The target is a surface-adhesin protein E-like domain-containing protein from Xylophilus.

Target sequence (residues written without a prefix): MSARILAFLLLFGSCGLAQAVEWFTLIGDKNDPAVDTAQLDSSTLVRKGDRLMLRFRVNLAQARKLDGGEVYQSYVSHITVDCASQSVFHDSQERFPEPFWQGESRTETFVQPKPMAFGGLSPDPKRRILNAACGPRSRH

Starting antibody Fv (heavy chain H: and light chain L:, each numbered sequentially): VH: QVQLQQSGAELSKPGASVKMSCKASGYTFTYFNIHWIKQRPGQGLEWIGYIDPYDDYAEYNQNFKDKATLTADKSSSTAYMELSSLTSEDSAVYYCARDQNGLKYWGQGTTLTVSS VL: DIQLTQSPSSLAVSAGDNVTMSCKSSQSLLQDDQSLDLLAWYQQKPGQSPKLLIYWASTRLSGVPDRFTGSGSGTDFTLTISRVQVEDLAIYYCHQSYSGNTFGGGTKLEIK

Predicted starting complex, target first:
Amino acid sequence: MSARILAFLLLFGSCGLAQAVEWFTLIGDKNDPAVDTAQLDSSTLVRKGDRLMLRFRVNLAQARKLDGGEVYQSYVSHITVDCASQSVFHDSQERFPEPFWQGESRTETFVQPKPMAFGGLSPDPKRRILNAACGPRSRH
Amino acid sequence: QVQLQQSGAELSKPGASVKMSCKASGYTFTYFNIHWIKQRPGQGLEWIGYIDPYDDYAEYNQNFKDKATLTADKSSSTAYMELSSLTSEDSAVYYCARDQNGLKYWGQGTTLTVSS
Amino acid sequence: DIQLTQSPSSLAVSAGDNVTMSCKSSQSLLQDDQSLDLLAWYQQKPGQSPKLLIYWASTRLSGVPDRFTGSGSGTDFTLTISRVQVEDLAIYYCHQSYSGNTFGGGTKLEIK
């Protein structure tokens, strides 16, 4: 085996670390289209004091329609979790017309972080987002 | 398919406690909350609370904080509700239900009778 | 706490009639970020568990007949049953999940 082949394999092996994305499931099951699934991307986590920024994605069991008629069934948001206030905001949302983040997407970016609502999800993932990002606040 | 199977009818004395169960099947138990709902004879539906079996967090209707205790057992996929200091006002059918923002799946109900 | 007031408390109609019942919330149930009203409707037939009919105020659960229609937004919600059938004899409850969980007092539908 030549040294060039070995160096090539090691170079691609090292680059694989930068491509590792692991979606942590908070609710649902990404292989079950009949339930809402919400996930965090811990590989994008950035921590600044009591604030954490990371990607959050949702696959919806049921399509939703915006006021202007846009239909979507999955989305990816860049979120900020504020552990001091126990609040979740989104800075942007990329919406997909099909489940499992497929199809031509449309991205909305907010000038200021917008409070994120979760009440349409079953179950509501907010408490699990806060626990995963901030750790448990209350005692059982 | 999702199924919630509740324990059988209970007959209790005033001042006692009772613990009833809701066994879940057909889904991953820790990914969904289990809600509990009270219905007195001839009366409407009253939300008691929910248990999150992922981390055993429970949320209660304020009116039930001193009455009900909600727990879950991951190994048996079973949610429990314990009612304490029973009175005749606790005589009711108790339902467990799953989902949020439409409770889509309901147990068959457990009838509790508190004899005078 | 969010209160839900249903009206009327009961009504009796003939098969084939159209009926409308109201659910009013003490606070808005509209989640602006998602544009969803967190209001559901249930049917409970005698001796049975409640059955979900409508969620998000107007979205019919799969398998529910299209004669059941939910409408309204914010604080005022309506369930309409067109061409009522004998099997629609039930109590109908509204339910909010915007903040905590609350059921309305119910509307009893009787059919001659």

All structures and effects on binding described here are predicted by computation, and none has been measured in the laboratory.

The first variant combines H:Y57I in CDR-H2 with L:D33L and L:L36D in CDR-L1, and its predicted affinity is much lower than that of the starting design. L:D33 originally forms a salt bridge with K114 and hydrogen bonds with H90 and the backbone of A117. Leucine can supply none of these and lies against F118 instead. H:I57 still touches R127, as the tyrosine did, while position L:36 goes from grazing R64 and G120 to having no consistent contact. The pose also shifts, and L:Q31 loses its hold on A117 and G119. Removing the aspartate's polar contacts is a plausible cause, although the three changes cannot be separated. The starting design remains the current lead.

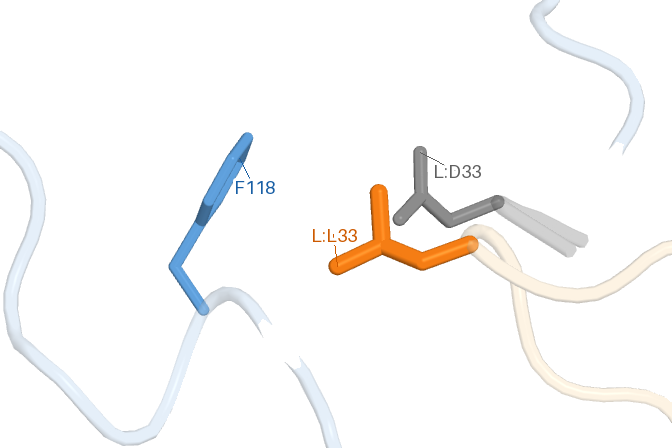
L:D33L near target F118, with the old binder laid onto the new pose; in the close-ups, the old side chain is gray, the new one orange and the target's residues blue. Only one of the repeated predictions is pictured each time, with dashes for its possible hydrogen bonds; a bond that most other predictions lack is treated as absent in the text.

With L:D33W alone, the modelled interaction gets much weaker. The variant cannot be placed on the target with confidence, so the contacts of the tryptophan are uncertain. A bulky, neutral ring cannot reproduce the pairing of a small carboxylate with K114 and H90, which suggests that this site depends on the aspartate's charge, its size or both. The change is discarded.

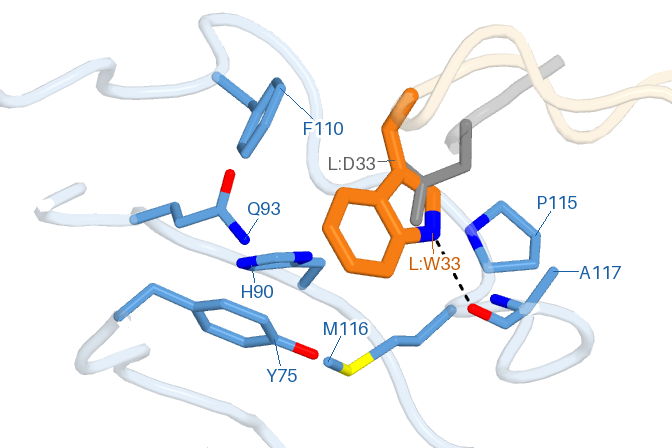
L:D33W, drawn with target residues including H90, P115, M116 and A117.

H:D55N, in CDR-H2, gives a much lower predicted affinity. The aspartate forms a salt bridge with R127 on a target helix, whereas asparagine, similar in shape but uncharged, rests against N131. Nearby H:D52 also loses its salt bridge to R127, and the hydrogen bond between L:D33 and H90 disappears. New contacts elsewhere, including one from L:Q34 to Y72, evidently do not compensate. Because the side chain hardly changes in size, the missing negative charge is the likely explanation, and H:D55 is retained.

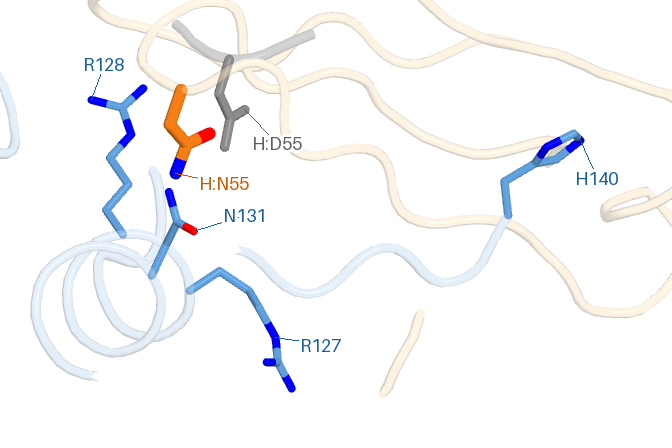
H:D55N with target R127, R128, N131 and H140.

The next variant introduces L:D32E and L:D37N in CDR-L1 together with L:N101H in CDR-L3, and the modelled interaction gets stronger. None of these positions contacts the target consistently, before or after, and the only difference at the interface is the loss of a hydrogen bond from L:Q31 to the G119 backbone. The contacts therefore do not explain the gain, and no single change can be credited. All three are carried forward in the current lead.

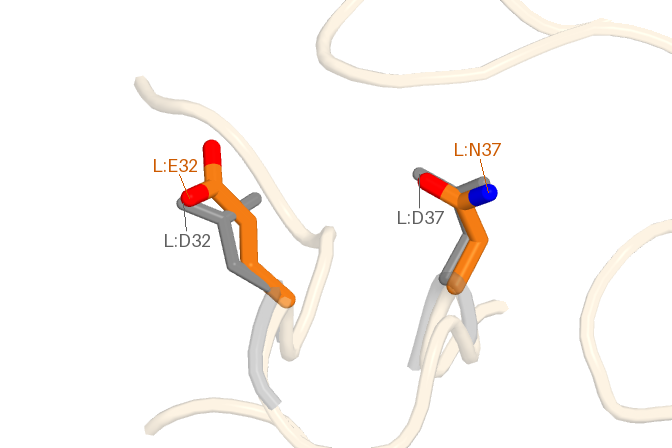
L:D32E and L:D37N, with no target residue close enough to be drawn.

Adding L:L30Y in CDR-L1 makes predicted affinity higher. The leucine has no lasting contact with the target, but the longer tyrosine carries a hydroxyl group and forms a hydrogen bond with D67, in a target loop. L:S35 now meets the adjacent L66, and L:Q31 recovers its bond to the G119 backbone, although L:Q34 gives up one to A117. The gain probably comes from recruiting an unused position to extend the CDR-L1 contact surface. This variant becomes the current lead.

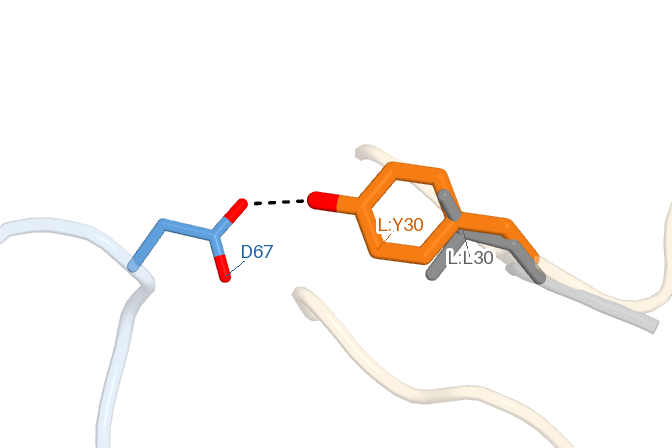
L:L30Y and target D67.

The modelled interaction gets stronger with H:F32L, in CDR-H1. In the current lead the phenylalanine rests on V35, whereas the smaller leucine sits against S122. CDR-H3 adjusts as well: H:Q100 trades a backbone hydrogen bond with S122 for a bond to the A34 backbone, and H:N101 engages S122 through both backbone and side chain. H:Y31 loses contact with G28. Removing the ring may give CDR-H3 room to settle between these target loops. The leucine joins the current lead.

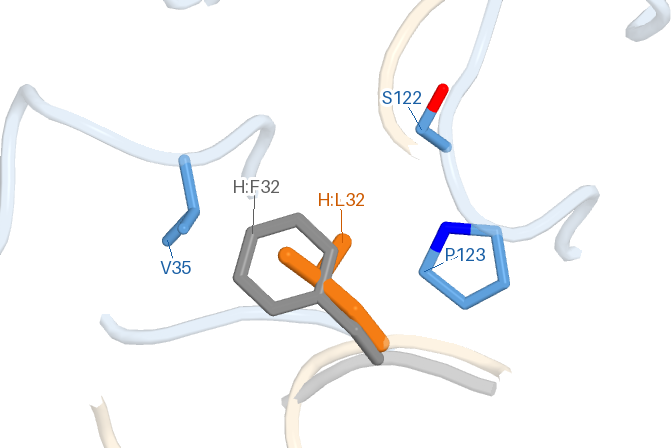
H:F32L with target V35, S122 and P123.

For H:Q100Y, in CDR-H3, predicted affinity is far lower. The glutamine's hydrogen bond to the A34 backbone is replaced by only glancing contacts with A34, A61, Q62 and S122. H:N101 loses its side-chain bond to S122, and L:Q34 draws away from A117 and F118 while gaining a bond to R64. A rigid aromatic ring seems to fit poorly where a flexible amide can reach the target backbone, so the glutamine stays.

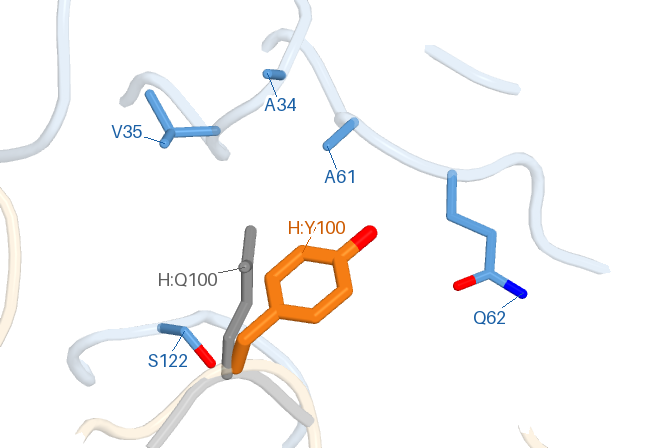
H:Q100Y with target A34, V35, A61, Q62 and S122.

Combining H:N33M in CDR-H1, L:Q34L in CDR-L1 and L:Y55T in the light-chain framework makes the modelled interaction much weaker. Methionine turns a marginal contact with P123 into a firmer one, but the other changes remove polar contacts. In the current lead, L:Q34 forms hydrogen bonds with the backbone of A117, G119 and G120 and lies against A117 and F118; leucine only touches G119. L:Y55 rests on Q62 and forms a hydrogen bond with it, whereas the shorter threonine makes no stable contact. The pose shifts, taking H:Y31 away from D29 and V35. The lost hydrogen bonds probably contribute, though each change's share is unknown, and none is kept.

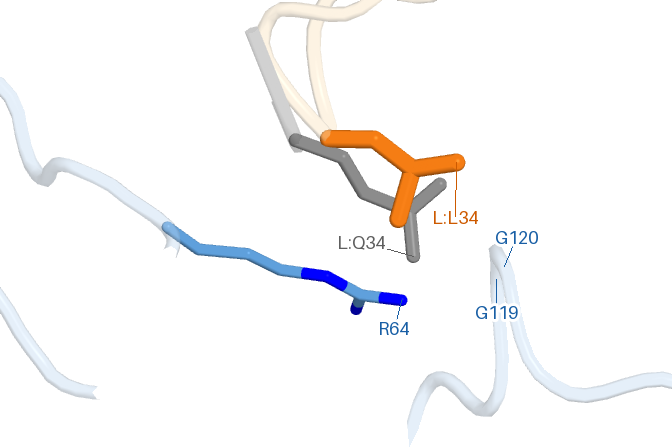
L:Q34L with target R64, G119 and G120, with the old binder laid onto the new pose.

H:D55Y leaves predicted affinity much lower than in the current lead. The tyrosine lies against R128 and N131 but cannot replace the salt bridge to R127. As with asparagine at this position, H:D52 also loses R127 and L:D33 loses H90. Two neutral side chains of very different size thus have similar consequences, supporting the inference that H:D55 is needed for its charge. The current lead is unchanged.

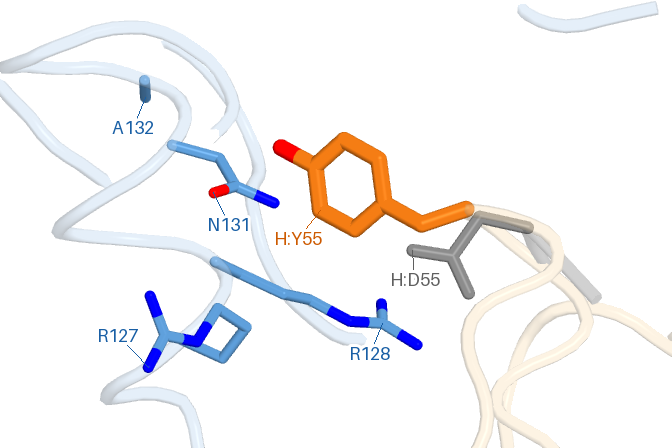
H:D55Y with target R127, R128, N131 and A132.

When H:Y54W in CDR-H2 is paired with L:Q34K and L:S35Y in CDR-L1, the modelled interaction gets far weaker. Tryptophan keeps the contact with R128 and also reaches F24 and L26. Lysine preserves the bond to the A117 backbone, but loses those to G119 and G120 and brings a positive charge close to R64. L:Y35 lies against L66 and D67 without the serine's hydrogen bond to the D67 backbone. The bonds from L:Y30 to D67 and from L:D33 to H90 also vanish. Charge repulsion and crowding in CDR-L1 could outweigh the added aromatic contact, but no change is tested alone. All three are dropped.

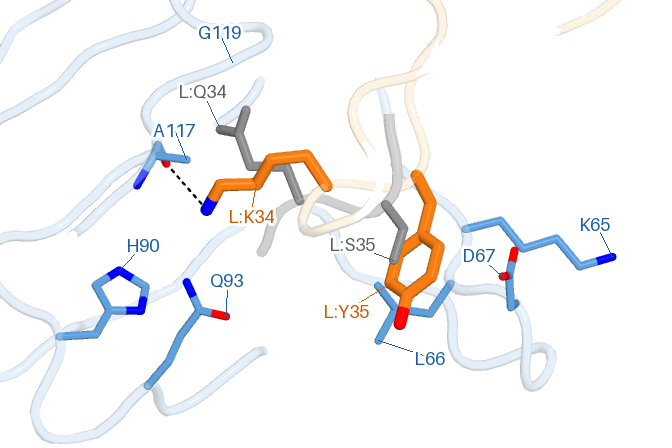
L:Q34K and L:S35Y with target residues including L66, D67, H90, A117 and G119.

A variant carrying H:Y31P in CDR-H1, H:N101F in CDR-H3 and L:Q31N in CDR-L1 has a much lower predicted affinity. H:Y31 forms a hydrogen bond with D29 and lies against D29 and V35, whereas proline only brushes P123. Phenylalanine gives up the asparagine's bonds to S122 and rests on D36. L:N31, shorter than the glutamine, still touches A117 but no longer bonds to the G119 backbone, and L:Q34 also loses its hold on A117 and F118. Each changed position loses hydrogen bonding, so the decline may be shared among them. The current lead stands.

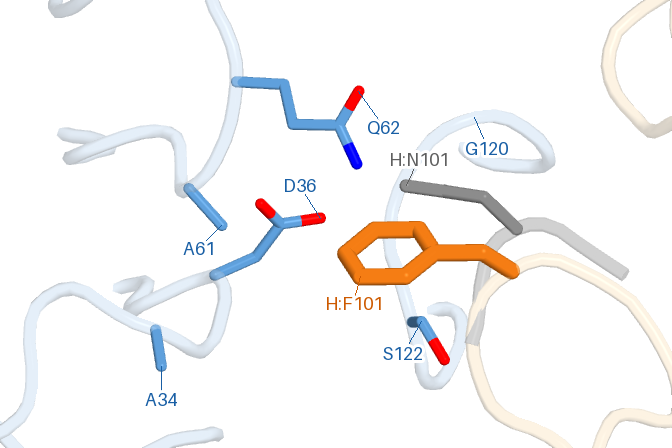
H:N101F with target residues including D36, Q62, G120 and S122.

With H:D52E, in CDR-H2, predicted affinity is essentially unchanged. Glutamate forms the same salt bridges with R127 and R128 as aspartate. The long, flexible arginines can presumably accommodate the extra methylene group while the charge is preserved. The change offers no advantage and is not adopted.

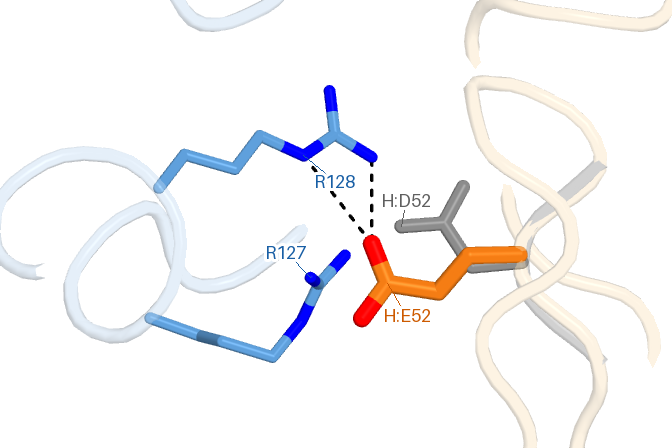
H:D52E with target R127 and R128.

The modelled interaction gets weaker with L:Y55L. The framework tyrosine provides both close packing and a hydrogen bond to Q62, whereas leucine only just reaches that residue. New hydrogen bonds from H:D99 to S122 and from H:N101 to D36 do not offset the loss. Together with the loss of contact seen for threonine, this suggests that the position benefits from tyrosine's length and polar tip. L:Y55 is retained.

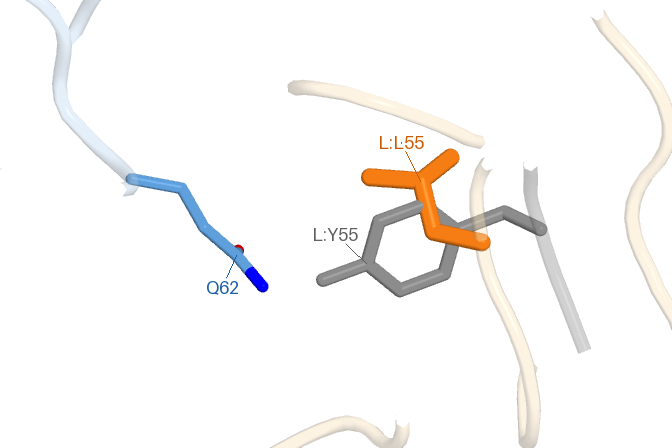
L:Y55L and target Q62.

H:N101T leaves the modelled interaction about as strong as before. Threonine keeps the backbone hydrogen bond to S122 and exchanges the asparagine's side-chain bond to S122 for one to Q62. One small polar residue can apparently stand in for another here, with a different partner. The current lead keeps its asparagine.

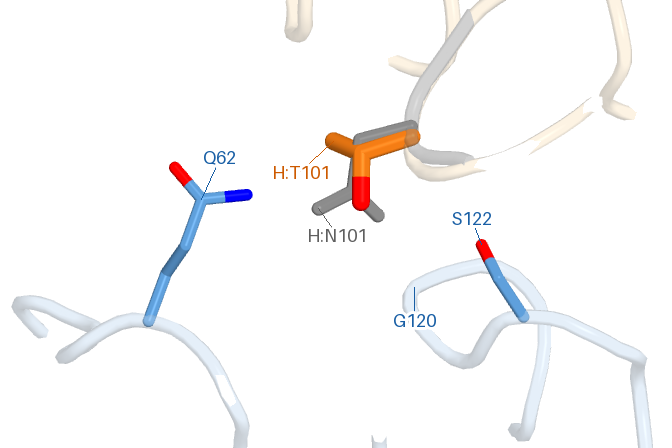
H:N101T with target Q62, G120 and S122.

The best design overall carries H:F32L, L:L30Y, L:D32E, L:D37N and L:N101H. Its predicted affinity is much higher than that of the starting design, and its interface is modelled with confidence.

Final sequence: VH: QVQLQQSGAELSKPGASVKMSCKASGYTFTYLNIHWIKQRPGQGLEWIGYIDPYDDYAEYNQNFKDKATLTADKSSSTAYMELSSLTSEDSAVYYCARDQNGLKYWGQGTTLTVSS VL: DIQLTQSPSSLAVSAGDNVTMSCKSSQSLYQEDQSLNLLAWYQQKPGQSPKLLIYWASTRLSGVPDRFTGSGSGTDFTLTISRVQVEDLAIYYCHQSYSGHTFGGGTKLEIK

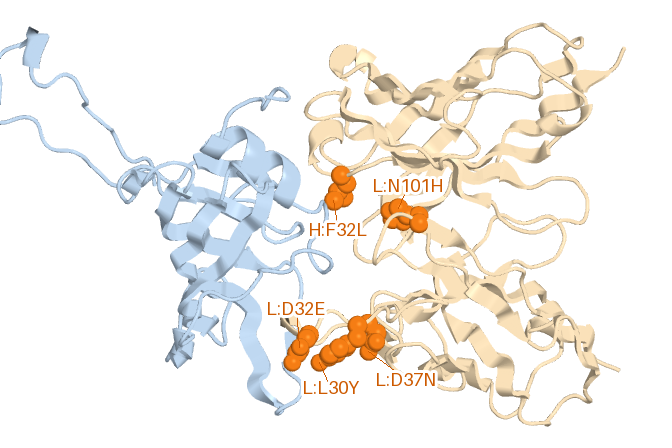
The whole final complex, with the target in pale blue, the binder in pale orange and the side chains that differ from the start as orange spheres.

The predictions favor a binder that meets this target's basic residues with acidic side chains. At the helical R127 and R128, this means aspartate at H:55 and either aspartate or glutamate at H:52, with H:Y54 and H:Y57 lying against the arginines. At K114 and H90, it means aspartate at L:33. Neutral replacements at H:55 and L:33 are best avoided, since every variant containing one has a much lower predicted affinity.

The target loops are best served by side chains that form hydrogen bonds. Glutamines at L:31 and L:34 and serine at L:35 reach exposed backbone at A117, G119, G120 and D67, although the evidence for them comes from combined changes. Glutamine at H:100 bonds to the A34 backbone, and either asparagine or threonine suits H:101 beside S122, where leucine is preferred to phenylalanine at H:32. Tyrosines at L:30, L:55 and H:31 reach D67, Q62 and D29, respectively. The predictions argue against an aromatic ring at H:100 and, less directly, against a positive charge near R64 or trading these hydrogen bonds for hydrophobic bulk.